Q: What chemical problem does this site pose for a binder?

A: The target is a Planctomycetota protein containing a type II secretion system GspE N-terminal domain. The site mixes arginine-rich helices with aromatic side chains and a partly hydrophobic loop, so a binder has to cover nonpolar surface while accommodating charged neighbours. The structures here are computed, as is every verdict on whether binding rises, falls or holds steady.

Q: Here is the target: MAVRLGEAMVQLGLLSEEQVETILEEQRRDHRPFGDLAERLFGVDPAAVDRAWAEQYASIAHSVDPRQERYDREALQLVSARQAWQFRVLPIRRDGGEIMVATTKRDLPRALRFAMRRFALPVYFVIAEAEALGEALEDRFPFAGMSAEDLRSEAA

And here is the starting 93-residue minibinder: MSAKQKLFEELKKFFKKHPEAFDDFNDELEKQGLDDEADIAVIMAMGKVNEDLPISDEQIVNVLKKMKEFLKREGIPMPPELEEAIKKFEEAS

What happens with Val42Phe and Ile43Arg together, in the binder's third helix?

A: Val42 packs against the target's Arg82, Gln86 and Phe143, and Ile43 against Phe143 and Ala144. The variant scores above the starting design and becomes the parent, the design on which further mutations are made. Phe42 keeps valine's partners and adds Trp85 and Met146, while Arg43 lies against Phe143 and hydrogen-bonds to the Ala144 backbone. The larger ring plausibly fills the space better, but neither mutation can be credited alone.

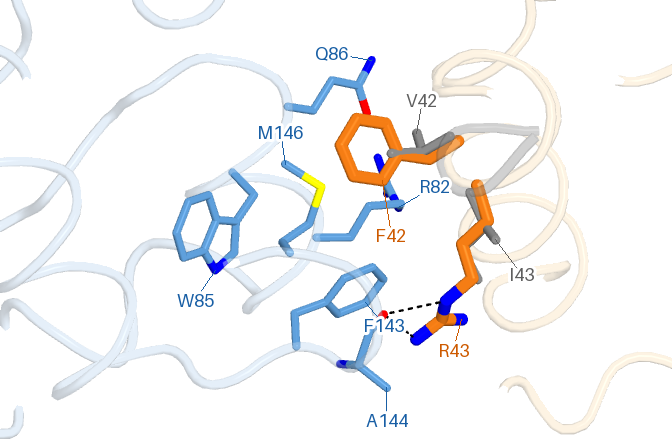
Val42Phe and Ile43Arg near target Arg82, Trp85, Gln86, Phe143, Ala144 and Met146, with old side chains gray, new ones orange and target residues blue. Throughout, dashed lines are the polar contacts of just the one model drawn; the discussion ignores those that don't recur across predictions.

Q: What about Phe22Ala, in the second helix?

A: In this parent, Phe22 only grazes the target's Gln86 and Arg110. The result is a predicted loss. Ala22 still brushes Gln86, and the binder's Asn26 loses its hydrogen bond to Arg82. Such light contacts explain little, though the ring may help support the binder's own helix.

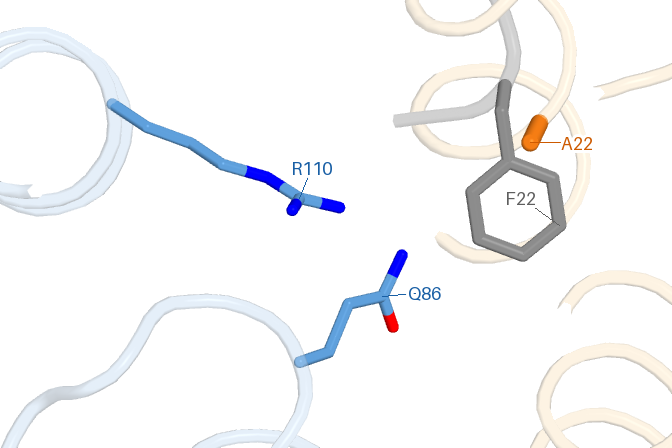
Phe22Ala beside target Gln86 and Arg110.

Q: And Lys48Pro, in the loop after the third helix?

A: Lys48 forms a salt bridge with the target's Asp150, packs against Gly145 and hydrogen-bonds to its backbone. The mutation is predicted to diminish binding sharply. Pro48 retains only the packing, and the binder's Leu53 loses contact with Ala144. Proline has neither a charge nor a hydrogen-bond donor, and its rigidity may also distort the loop.

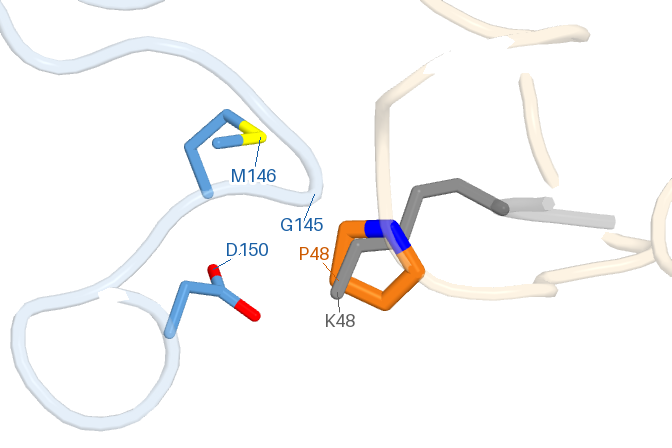
Lys48Pro with target Gly145, Met146 and Asp150.

Q: How does Asp23Ser fare?

A: From the second helix, Asp23 hydrogen-bonds to the target's Gln86, rests against Phe87 and pairs with Arg110. The variant scores far below the parent. Its placement on the target is too uncertain for new contacts to be described. Serine is shorter and neutral, so the missing salt bridge is a reasonable suspect.

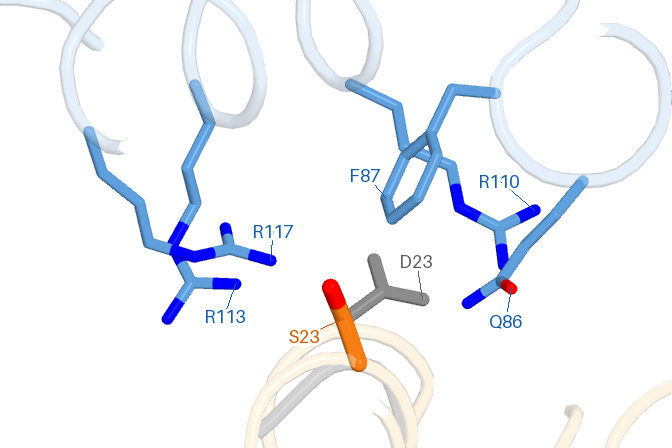
Asp23Ser, laid onto the parent's pose, near target Gln86, Phe87, Arg110, Arg113 and Arg117.

Q: What comes of combining Ala38Arg with Leu53Ile?

A: Ala38, in the third helix, sits at the fringe of the target's Arg82, and the loop residue Leu53 packs against Ala144. Together the mutations bring a large predicted loss. Arg38 puts its positive charge close to Arg82, the binder's Glu30 and Asp39 stop packing there, and Ile53 hardly reaches Ala144. Repulsion is a likely contributor, but it cannot be separated from the poorer loop contact.

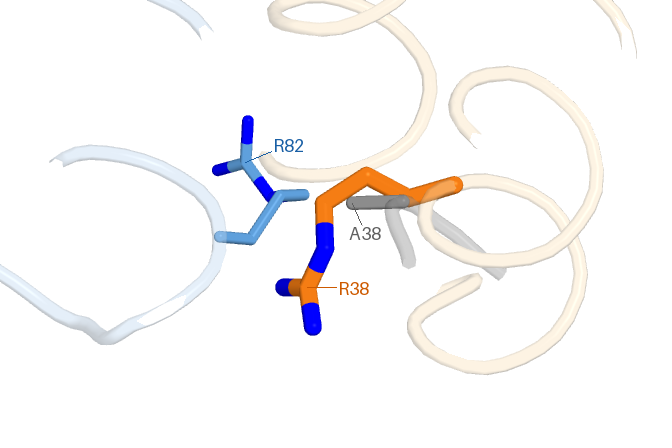
Ala38Arg next to target Arg82.

Q: What does Asp23Gln do?

A: It replaces the aspartate that contacts the target's Gln86, Phe87 and Arg110, and it is predicted to diminish binding greatly. Gln23 stays against Phe87 but hydrogen-bonds to Arg113, leaving the links to Gln86 and Arg110 unmade. A longer, neutral amide apparently cannot stand in for the carboxylate.

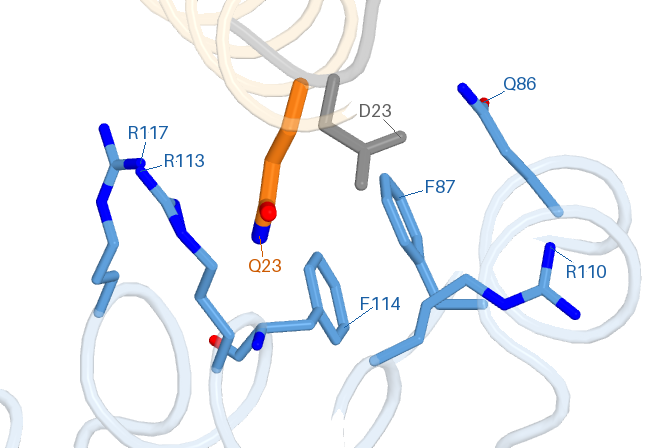
Asp23Gln among target Gln86, Phe87, Arg110, Arg113, Phe114 and Arg117.

Q: And Asn26Ser, about a turn along that helix?

A: Asn26 hydrogen-bonds to the target's Arg82. This mutation is predicted to boost binding, and the variant becomes the parent. Ser26 bonds to Gln86 instead, and the binder's Asp24 gains a salt bridge with Arg117, although Glu30 stops packing against Arg82. The smaller side chain may let the helix settle more comfortably.

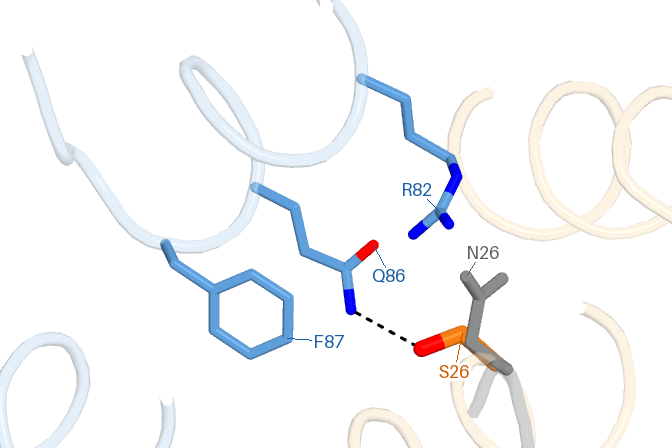
Asn26Ser with target Arg82, Gln86 and Phe87.

Q: What is the effect of Arg43Tyr with Pro79Ser?

A: Arg43 touches the target's Phe143 and bonds to the Ala144 backbone, while Pro79 lies in a binder loop with no lasting target contact. The variant scores about level with the parent, which is retained. Tyr43 preserves both interactions and adds packing against Ala144, and Ser79 also stays clear of the target. Unless the two effects cancel, position 43 does not seem to need a positive charge.

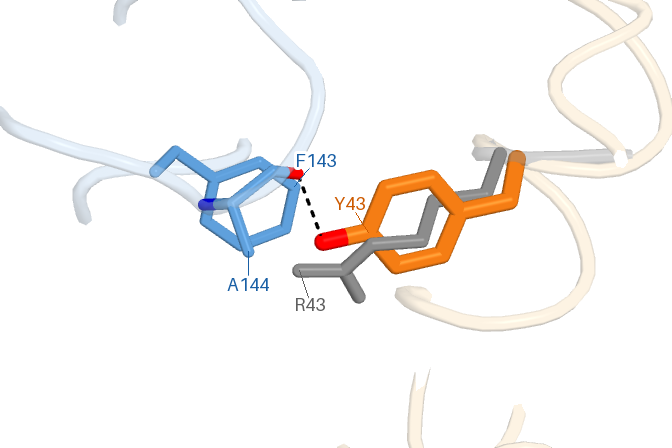
Arg43Tyr beside target Phe143 and Ala144.

Q: How about Glu30Lys, in the second helix?

A: Glu30 forms salt bridges with the target's Arg82 and Arg118, packs against the latter and hydrogen-bonds to Gln83. The variant scores below the parent. Lys30 merely skims Ser80, and the binder shifts, with Pro19 moving against Phe87 and Asp23 losing its bonds to Gln86 and Arg110. Reversing the charge between two arginines probably drives the rearrangement.

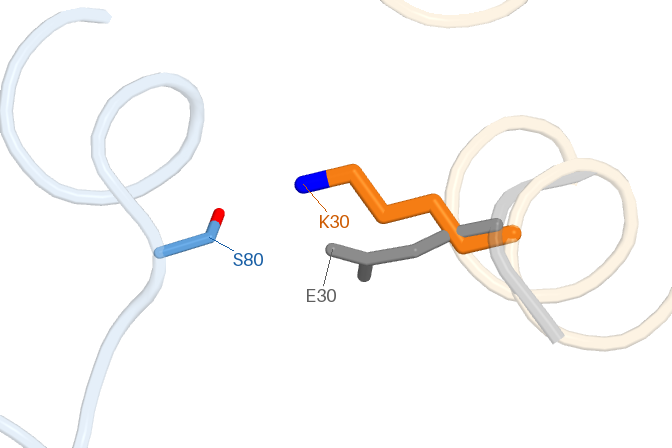
Glu30Lys near target Ser80, with the parent laid onto the variant's pose.

Q: And Arg43Leu by itself?

A: The parent's Arg43 has its contact with the target's Phe143 and its bond to the Ala144 backbone. Predicted binding is essentially unchanged, so arginine stays. Leu43 keeps the packing without the hydrogen bond. That suggests the bond is dispensable, and that arginine, tyrosine and leucine all cover Phe143 adequately.

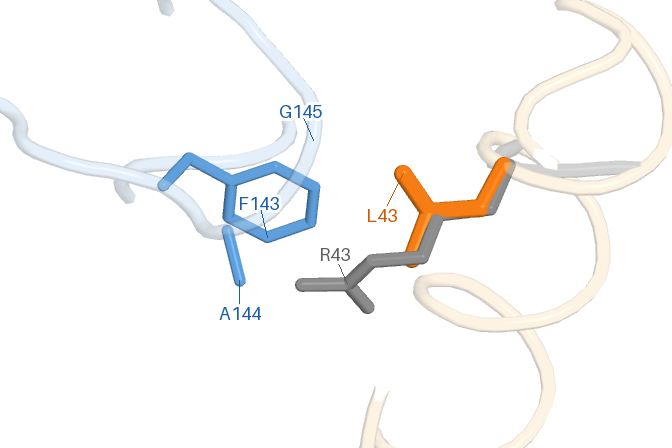
Arg43Leu with target Phe143, Ala144 and Gly145.

Q: What happens with Asp39Trp, in the third helix?

A: Asp39 packs against the target's Arg82 and Phe143 and makes a salt bridge with that arginine. There is a steep predicted loss. Trp39 touches only Phe143, and the binder's Arg43 loses its contact with that ring. The indole seems to trade away a useful charge pair while displacing a neighbour.

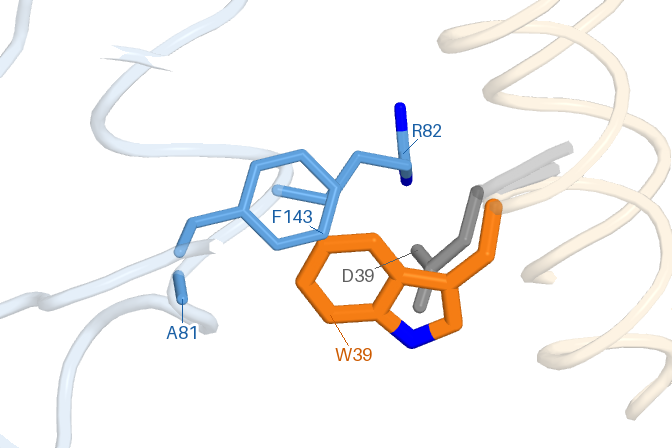
Asp39Trp near target Ala81, Arg82 and Phe143.

Q: What about Asp27Glu?

A: Asp27, in the second helix, pairs with the target's Arg117 and Arg118 and packs against Arg118. The mutation gives a predicted gain and is carried into the next parent. Glu27 keeps the Arg117 bridge and the Arg118 packing but drops the second bridge, while the binder's Glu30 packs against Arg82 again. Added reach, or glutamate's greater preference for helices, may matter more than the lost pairing.

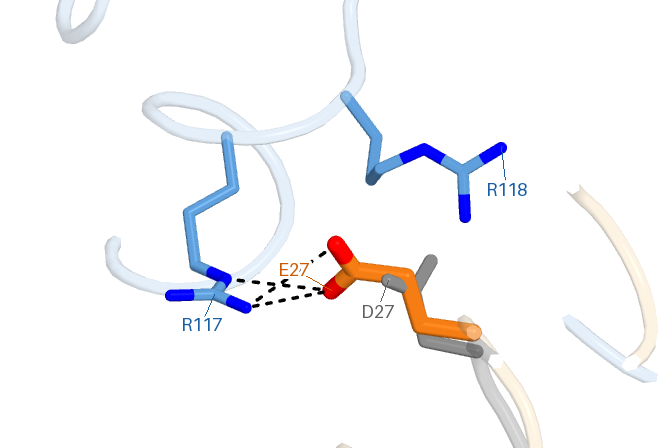
Asp27Glu beside target Arg117 and Arg118.

Q: How does Ala38Glu compare?

A: Ala38 now packs against the target's Arg82. The variant scores far below the parent. Glu38 does form a salt bridge with Arg82, but the binder's Glu30 and Asp39 lose their packing against it, and Glu30 loses its bond to Gln83. Another acid probably crowds an arginine that already has partners. Since the variant containing Arg38 disturbs the same packing, size may matter here whatever the charge.

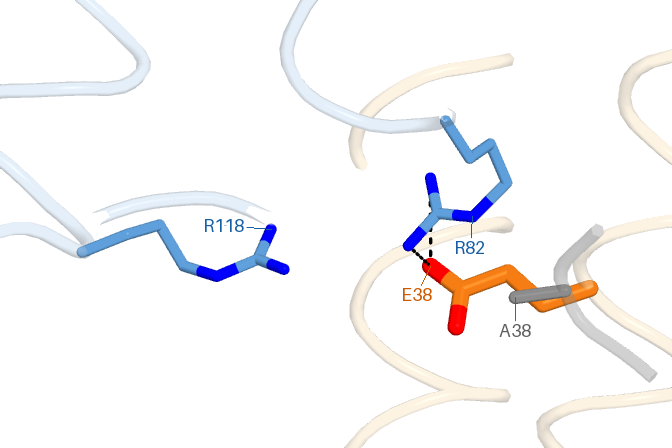
Ala38Glu with target Arg82 and Arg118.

Q: And Glu20Asp, early in the second helix?

A: Glu20 makes only glancing contact with the target's Arg113 in this parent. There is no appreciable predicted gain or loss, and glutamate is kept. Asp20 finds no consistent partner on the target, which suggests that the contact contributes little.

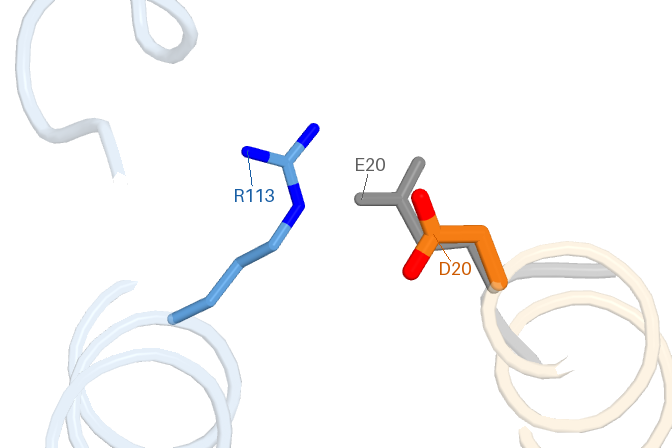
Glu20Asp near target Arg113.

Q: What do Ala38Tyr and Arg43Val do together?

A: Ala38 rests against the target's Arg82, and Arg43 contacts Phe143 and the Ala144 backbone. The pair is predicted to diminish binding. Tyr38 spreads across Arg82, Gln83 and Gln86, hydrogen-bonding to the last, and Val43 keeps only Phe143. The binder's Asp35 gains a salt bridge to Arg82, but Glu30 loses its own. Given the tolerance seen at position 43, crowding by Tyr38 is the likelier cause, though neither mutation is isolated.

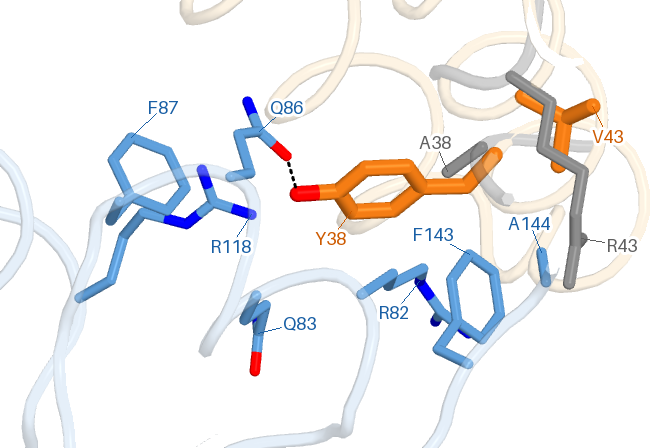
Ala38Tyr and Arg43Val among target Arg82, Gln83, Gln86, Phe87, Arg118, Phe143 and Ala144.

Q: How does Asp39Tyr fare?

A: Asp39 sits against the target's Phe143 and is paired with Arg82. Replacing it brings a large predicted loss. Like tryptophan, Tyr39 contacts only Phe143, and the binder's Glu27 swings from Arg117 toward Arg82. Both aromatic substitutions point to a need for a compact acid, although they change size and charge at once.

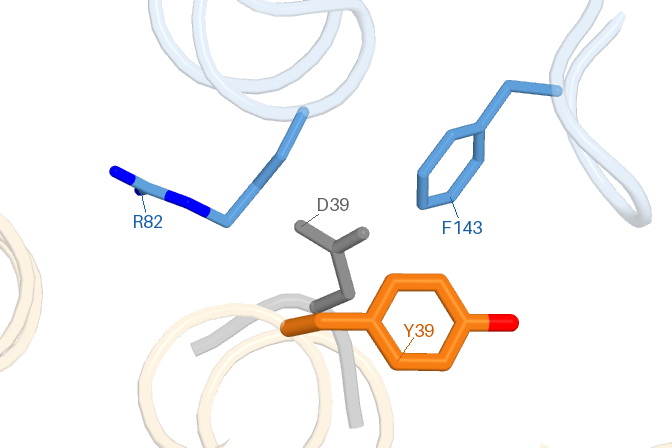
Asp39Tyr beside target Arg82 and Phe143.

Q: And Asp23Tyr?

A: Asp23 still engages the target's Gln86, Phe87 and Arg110. The variant scores far below the parent. Tyr23 packs against all three and hydrogen-bonds to Arg110, yet the salt bridge is gone, as are those from the binder's Asp24 to Arg113 and Glu27 to Arg117. Serine, glutamine and tyrosine differ widely in size but all lack negative charge, which is probably what this position needs.

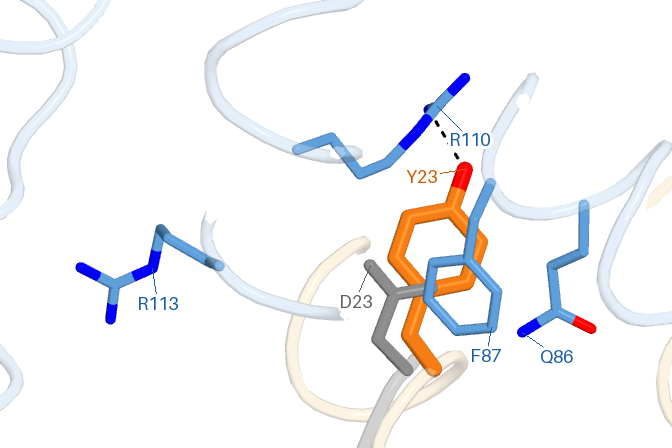
Asp23Tyr with target Gln86, Phe87, Arg110 and Arg113.

Q: Which design comes out best overall?

A: It is the parent carrying Asn26Ser, Asp27Glu, Val42Phe and Ile43Arg. It scores far above the starting design, and its interface is predicted with confidence.

Its sequence is: MSAKQKLFEELKKFFKKHPEAFDDFSEELEKQGLDDEADIAFRMAMGKVNEDLPISDEQIVNVLKKMKEFLKREGIPMPPELEEAIKKFEEAS

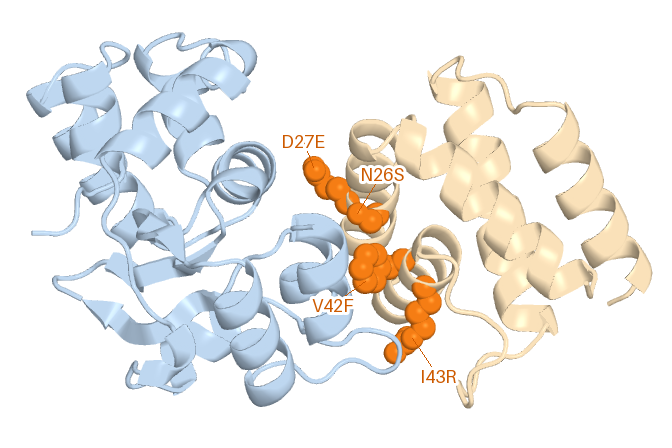
The whole final complex, with the target pale blue, the binder pale orange and side chains that differ from the start shown as orange spheres.

Q: So what does this target want from a binder?

A: The predictions favor well-placed acids facing its arginines. The binder's Asp23 pairs with Arg110, Asp39 with Arg82, and Glu30 with Arg82 and Arg118. Glutamate is preferred to aspartate at position 27, where it joins Asp24 in engaging Arg117. Among these acids, the small, polar Ser26 bonds to Gln86.

Phe42 supplies the broadest packing, reaching the target's Trp85, Phe143 and Met146, although its contribution is never tested alone. Along the target's loop, the binder's Met46 and Leu53 add nonpolar contacts, and Lys48 provides a positive charge for Asp150. Phe22 is worth keeping despite its light contact. Position 43 accepts several side chains that cover Phe143, and position 20 takes either acid.

The predictions argue against neutral residues at 23, lysine at 30, aromatic rings at 39 and proline at 48. They also favor leaving position 38 small, since even a new salt bridge there comes with a predicted loss as the neighbouring contacts around the target's Arg82 give way.